The target is an OB-fold nucleic acid binding domain-containing protein from Flavobacterium.

Target sequence: MKNVFFLLIMLTALKSFSQDTIPTSRAKEFIGKEVWVRGTVASVKQATAENNVAYINVDKSFPDNVFTVVINTKYAQRLKLNLAAAKGKKILVKGKITVEKNNGQTPQIFNPTQIQIK

Starting binder sequence: QKLSPMELQRKYMKLINRYYDFKLAQDEAAEEGESEEEAERKRMEFLEELLQQVEDEEDRAALLEMLQ

The two are predicted to dock like this:
């Protein structure tokens, strides 16, 4: 009895763990709030001559974008992110969700406070 | 008017990159005996020196807020 009860508690705790992050499909619900977002890197667009930022599209790439991480490339270098190898990897990112008027209302995080690409 | 982080990145790209280059070089050099408090002080001093080149007071304040 004691071991079965402990196992049931462990299973319940595992279900609760998934509520600490949100999927990209829920990002629009949290505009203006700092949250953890989870997903898979769909594509990376590197900096241009006019910008020093990279765009990490999560779950879906252009033109079907659902969530984007925008990060200064020197900041990404300081964090030792390997953006060239990021496509297909899992991403976990913390930051304030915003929209930019020029990106079609796609929710984004600019220069996240925490970012993991595994 | 206050520029967004993306607009600041475009307008002050070289300044922002110089600041992050300094931080990266500081991390890679790992000065012997230097505390994190001393390292942060040097980063802020360098940022203030860079910001002297920014004529627009609103842009200077926004850059300071963004890069801290």
């Amino acid at each position: 009895m004691k071991n079965v009860f402990f196992l049931l508690i462990m299973l319940t705790a595992l279900k609760s763990f998934s509520q600490d992050t949100i999927p990209t499909s829920r990002a629009k619900e949290f505009i203006g709030k700092e949250v953890w977002v989870r997903g898979t890197v769909a594509s990376v667009k590197q900096a241009t001559a006019e910008n020093n930022v990279a765009y990490i599209n999560v779950d879906k790439s252009f033109p079907d974008n659902v969530f984007t991480v925008v990060i200064n490339t020197k900041y990404a270098q300081r964090l030792k992110l390997n953006l060239a190898a990021a496509k297909g990897k899992k991403i976990l990112v913390k930051g304030k969700i915003t929209v930019e008027k020029n990106n079609g209302q796609t929710p984004q995080i600019f220069n996240p406070t925490q970012i993991q690409i595994k | 008017q206050k520029l967004s982080p993306m607009e600041l990145q475009r307008k002050y790209m070289k300044l922002i990159n110089r600041y992050y280059d300094f931080k990266l070089a500081q991390d890679e050099a790992a000065e012997e005996g230097e505390s994190e408090e001393e390292a942060e002080r040097k980063r802020m001093e360098f940022l203030e020196e860079l910001l002297q080149q920014v004529e627009d007071e609103e842009d200077r304040a926004a850059l300071l807020e963004m890069l801290q």

All structures and binding effects described here are computed predictions, not measurements.

## Step 1: Position 5

How would p.Pro5Ala change the binder's interaction with the target? It is predicted to weaken it. Pro5, in the binder's first helix, rests against the target's Phe110. Alanine offers that ring less surface, which may explain why the variant cannot be placed reliably. The starting design remains the baseline.

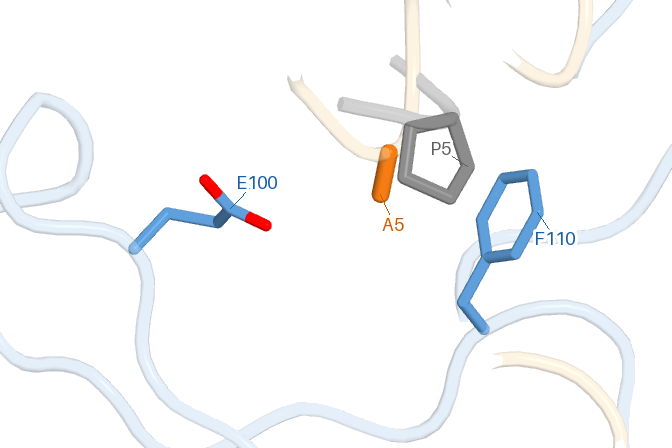
The p.Pro5Ala edit near target Glu100 and Phe110, with the old side chain gray, the new one orange and target residues blue. These views use one predicted model apiece and draw its polar contacts as dashes; only those that persist from model to model count as bonds in the text.

## Step 2: Position 27

What happens to binding with p.Asp27Glu? It likely goes down. Asp27, in the second helix, forms a salt bridge with target Arg78. Glutamate keeps the charge but reaches farther, perhaps too far. Its placement is uncertain, and Asp27 stays.

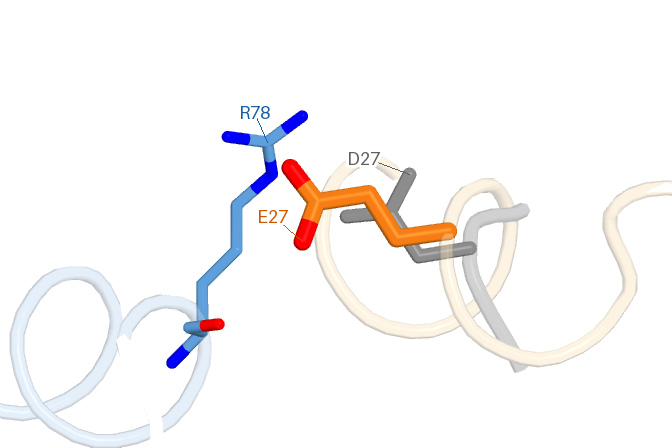
The p.Asp27Glu edit near target Arg78, overlaid on the baseline pose.

## Step 3: Positions 4 and 27

Does p.Ser4Asn + p.Asp27Ala bind worse than the baseline? Yes, by prediction, so neither edit is kept. The binder's loop residue Ser4 only grazes target Glu100, while alanine at 27 cannot form the bridge to Arg78. That loss is a plausible cause, but no dependable pose emerges and the edits cannot be separated.

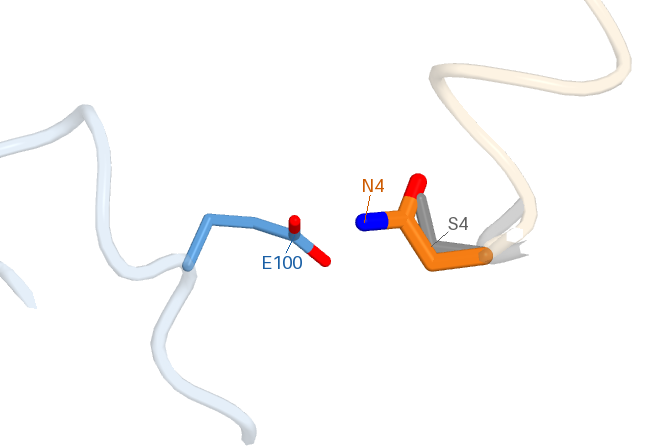
The p.Ser4Asn edit near target Glu100, overlaid on the baseline pose.

## Step 4: Position 6

How does p.Met6Thr alter recognition of the target? Predicted recognition worsens. From the first helix, Met6 lies across the target's Val70, Glu100 and Phe110. Short, polar threonine probably covers this patch poorly, though its contacts are unresolved. The edit is dropped.

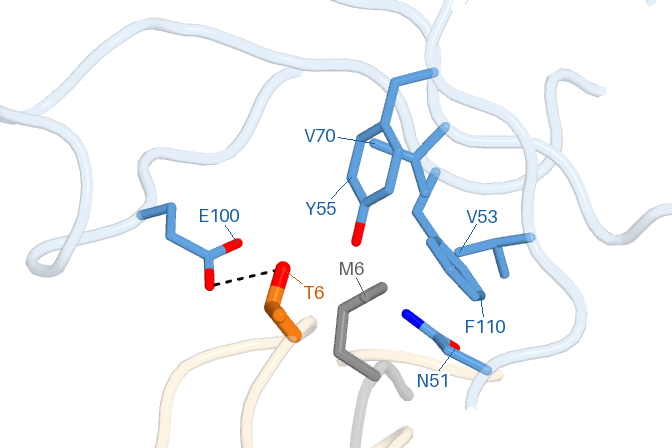
The p.Met6Thr edit near target Val70, Glu100 and Phe110.

## Step 5: Positions 24 and 27

Does p.Leu24Tyr + p.Asp27Glu gain or lose affinity? It is expected to lose affinity and is discarded. Leu24, in the second helix, leans on target Gln77 and Arg78, beside Asp27's salt bridge. Tyrosine might crowd them, but the pose is uncertain, and Glu27 was already unfavorable alone.

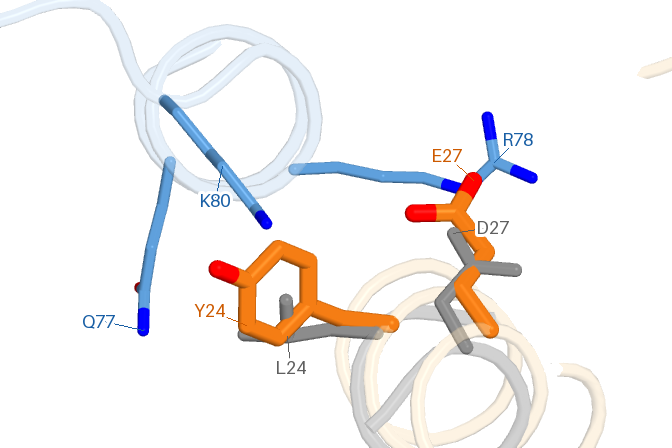
The p.Leu24Tyr + p.Asp27Glu edits near target Gln77 and Arg78, overlaid on the baseline pose.

## Step 6: Position 16

How does p.Ile16Thr bind compared with the baseline? More weakly, in the model, with no settled pose. Ile16, in the second helix, merely brushes target Asn72, so its contacts explain little. Threonine may support the helix less well. Ile16 stays.

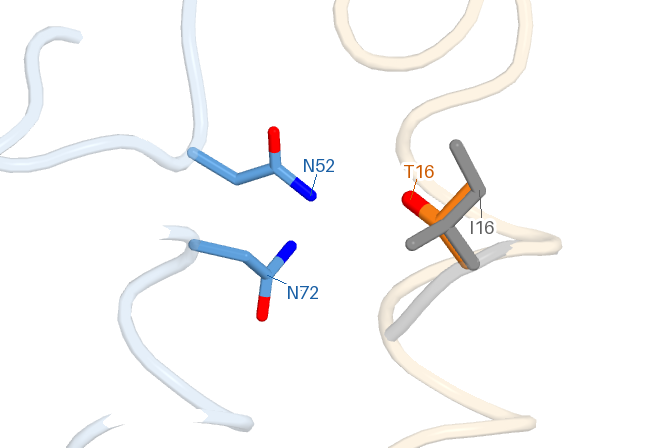
The p.Ile16Thr edit near target Asn52 and Asn72, overlaid on the baseline pose.

## Step 7: Positions 17 and 23

How would p.Asn17Ser + p.Lys23Arg change the interaction? It would likely weaken it, so the baseline stands. In the second helix, Asn17 hydrogen-bonds to target Asn52 and touches Lys74, while Lys23 lies against the similarly positive Arg78. Serine may fall short, and arginine retains the like charge. Without a trustworthy pose, both explanations are tentative.

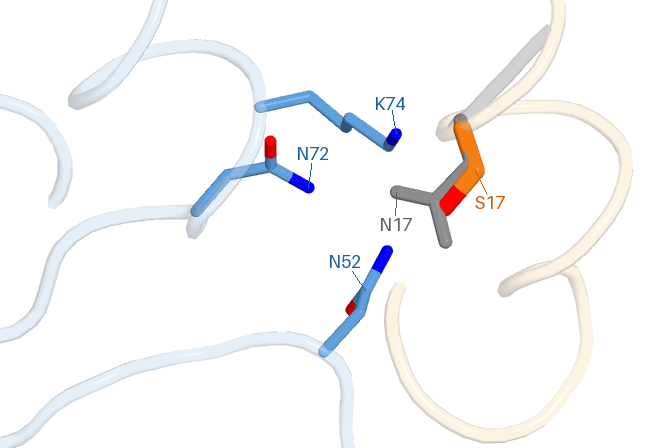
The p.Asn17Ser edit near target Asn52, Asn72 and Lys74, overlaid on the baseline pose.

## Step 8: Positions 9 and 21

What happens to binding with p.Gln9Asn + p.Asp21Leu? It likely falls, and the pair is set aside. Gln9, in the first helix, touches target Val53 and Phe110 and hydrogen-bonds to Asn72. Asp21, in the second, forms a salt bridge with target Lys74 that leucine cannot make. The variant's placement is unclear, and either edit could be responsible.

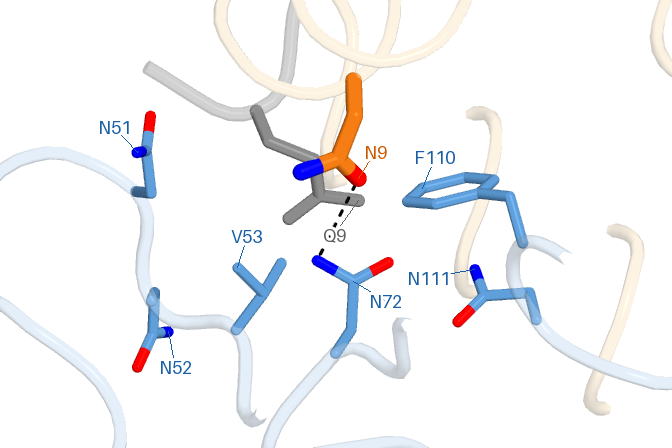
The p.Gln9Asn edit near target Val53, Asn72 and Phe110.

## Step 9: Positions 9 and 23

Is p.Gln9Asn + p.Lys23Leu worse at binding than the baseline? No, it is predicted to be far better, and it becomes the baseline. Asn9 still touches target Phe110, but leaves Val53 and hydrogen-bonds to Asn52 instead of Asn72. Leu23 keeps the contact with target Arg78 without lysine's positive charge.

The binder's Arg43 also no longer sits close to Arg78, Asp27 settles against that arginine, and Met6 gains a backbone hydrogen bond to target Glu100. Relief of repulsion is a reasonable inference, though neither edit is isolated. Asn9 has now appeared in both a losing and a winning pair.

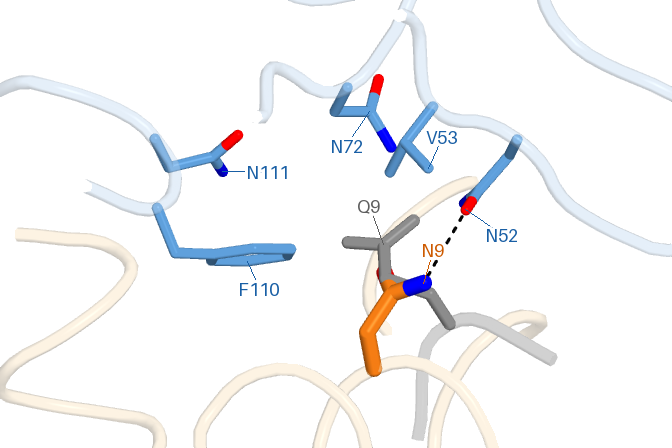
The p.Gln9Asn edit near target Asn52, Asn72 and Phe110.

## Step 10: Positions 17 and 24

How does p.Asn17Asp + p.Leu24Ile alter recognition? Modelled recognition improves, and both edits carry forward. Asn17 by now hydrogen-bonds to target Asn52 and Asn72 and touches Lys74. Asp17 preserves all this and fits more closely against Asn52, and its negative charge may suit the nearby lysine. Ile24 meets target Gln77 and Arg78 as leucine did. The pair wins despite losing Met6's backbone hydrogen bond.

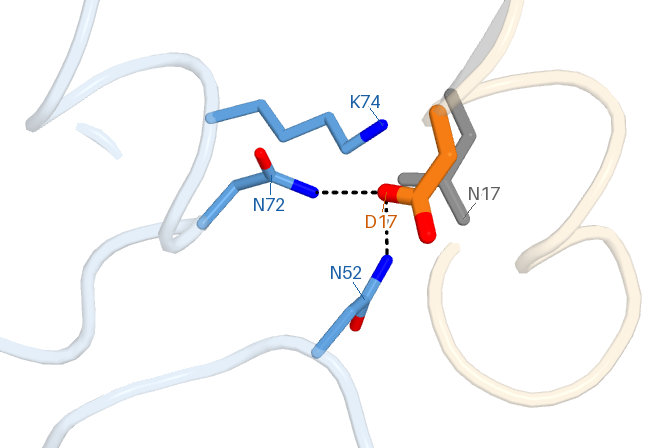
The p.Asn17Asp edit near target Asn52, Asn72 and Lys74.

## Step 11: Position 27

Does p.Asp27Glu gain or lose affinity on this baseline? It loses predicted affinity and is dropped. Glu27 keeps the salt bridge to target Arg78 but lacks aspartate's close packing against it. Together with step 2, this suggests that length matters here as well as charge.

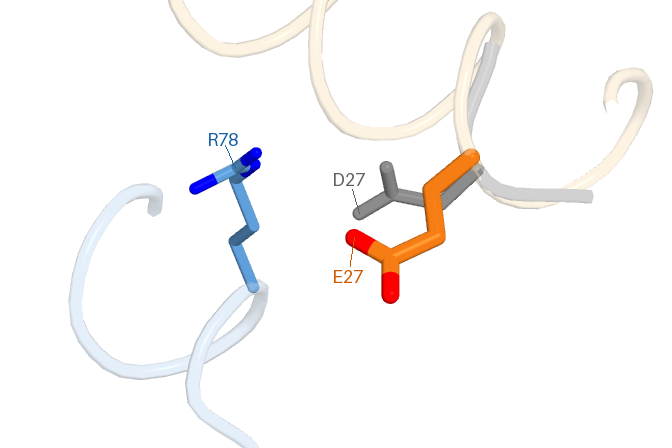
The p.Asp27Glu edit near target Arg78.

## Step 12: Positions 17 and 21

How does p.Asp17Gly + p.Asp21Arg bind compared with the baseline? It is predicted to bind far more weakly and is discarded. Gly17 gives up the hydrogen bonds to target Asn52 and Asn72 and scarcely reaches Lys74. Arg21 still touches Lys74, but replaces a salt bridge with like charges side by side. A new bridge from binder Glu65 to target Lys96 evidently cannot compensate.

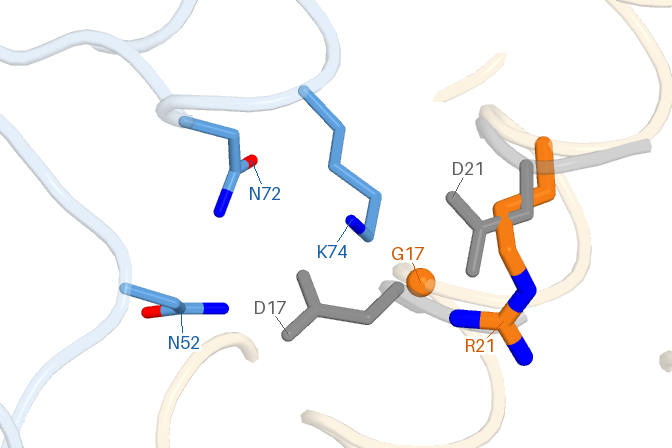
The p.Asp17Gly + p.Asp21Arg edits near target Asn52, Asn72 and Lys74.

## Step 13: Position 23

How would p.Leu23Tyr change the interaction? It is expected to weaken it, so Leu23 stays. Tyrosine keeps the contact with target Arg78 and adds a hydrogen bond to it, and Met6's backbone bond to Glu100 returns. However, the binder's Asp17 loses its packing with Asn52 and its hydrogen bond to Asn72. The larger ring may shift the helix, trading a local gain for losses farther along.

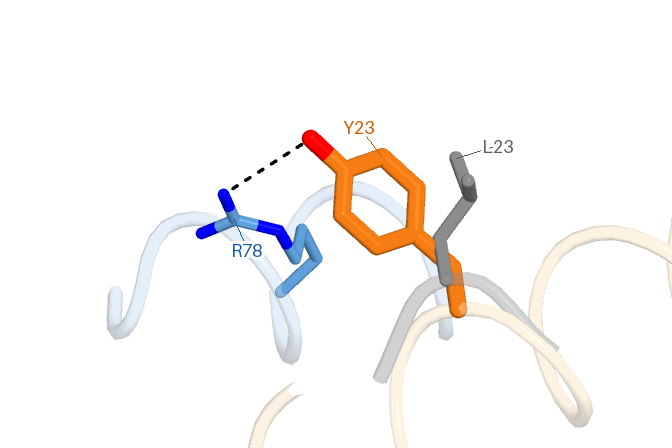
The p.Leu23Tyr edit near target Arg78.

## Step 14: Position 6

What happens to binding with p.Met6Leu? It likely rises, and this variant becomes the baseline. Leucine touches target Val70, Glu100 and Phe110 just as methionine did, while binder Glu7 comes near the like-charged Glu100. These contacts do not explain the gain. Possibly the less flexible leucine covers the patch at a lower entropic cost.

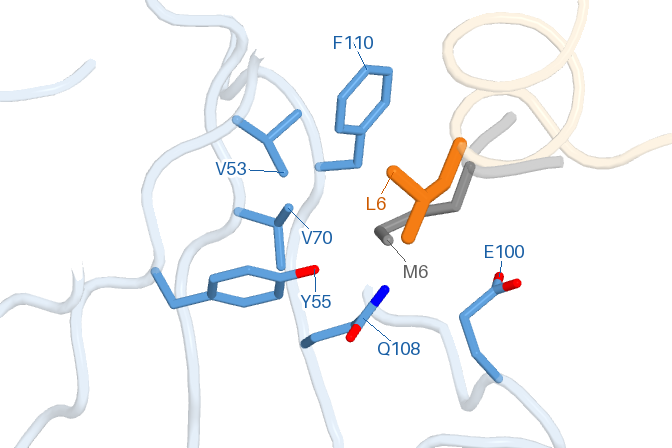
The p.Met6Leu edit near target Val70, Glu100 and Phe110.

## Step 15: Position 20

Is p.Tyr20Ser worse at binding than the baseline? Yes, by prediction, and Tyr20 is retained. From the second helix, tyrosine spans target Asn72, Lys74 and Tyr75 and hydrogen-bonds to Asn111. Serine reaches only Lys74. The binder's Asp17 also loses its hold on Asn72 and Lys74, and Ile24 leaves Gln77, suggesting that the ring helps seat its neighbors.

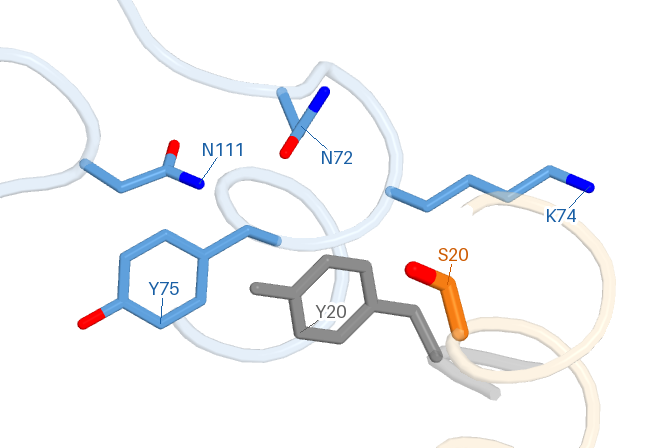
The p.Tyr20Ser edit near target Asn72, Lys74, Tyr75 and Asn111.

## Step 16: Positions 6 and 9

How does p.Leu6Arg + p.Asn9Trp alter recognition? Predicted recognition becomes much worse, and both edits are dropped. Arg6 hydrogen-bonds to target Tyr55 and Gln108 and still touches Glu100, but abandons Val70 and Phe110. Trp9 lies against Asn72, Phe110 and Asn111, without the hydrogen bonds that Asn9 now makes to Asn52 and Asn72. The pair appears to put charge where a nonpolar group fits and bulk where a small amide fits.

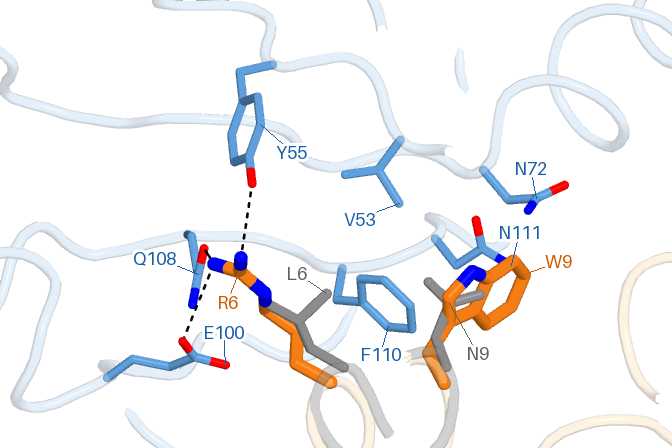
The p.Leu6Arg + p.Asn9Trp edits near target Tyr55, Asn72, Gln108 and Phe110.

## Step 17: Position 13

Does p.Met13Pro gain or lose affinity? It gains predicted affinity and is kept. Met13, in the second helix, rests on target Asn51 and Asn52, whereas proline only skims Asn52. Elsewhere, binder Arg10 gains a salt bridge with target Glu100, Glu7 no longer crowds that glutamate, and Met66 in the fourth helix regains contact with Phe110. Proline often disrupts helices, but here it may adjust the backbone to favor these contacts.

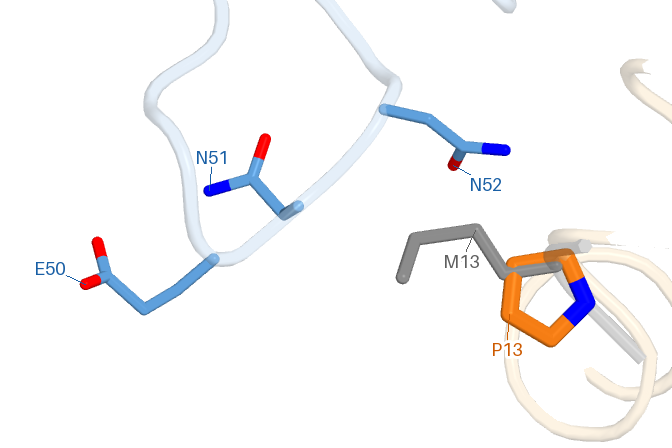
The p.Met13Pro edit near target Asn51 and Asn52.

## What the predictions favor

The best design carries p.Met6Leu + p.Gln9Asn + p.Met13Pro + p.Asn17Asp + p.Lys23Leu + p.Leu24Ile. It is predicted to bind far better than the starting design, with a confidently modelled interface.

Final binder sequence: QKLSPLELNRKYPKLIDRYYDFLIAQDEAAEEGESEEEAERKRMEFLEELLQQVEDEEDRAALLEMLQ

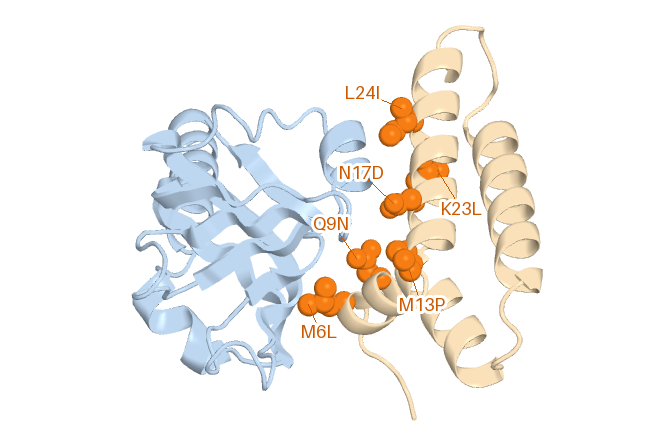
The final complex, with the target pale blue, the binder pale orange and side chains that differ from the start as orange spheres.

Around target Phe110, the predictions favor nonpolar cover from the binder's Pro5, Leu6 and Met66, with Arg10 pairing with Glu100. Target Asn52 and Asn72 suit compact hydrogen-bonding side chains, here Asn9 and Asp17, while position 13 needs little direct contact. Tyr20 supplies a broad ring across Asn72, Lys74 and Tyr75 and a hydrogen bond to Asn111. The target's positive Lys74 and Arg78 suit short acidic partners, Asp21 and Asp27, with aliphatic Leu23 and Ile24 alongside Arg78.

The predictions argue against positive charge facing Lys74 or Arg78, smaller side chains at 5, 16 or 20, threonine at 6, tyrosine at 23 and glutamate at 27. Shrinking 17, arginine at 6 and tryptophan at 9 also look unfavorable, though each was tried only within a pair. An added hydrogen bond is a poor reason to keep an edit that loosens the contacts around it.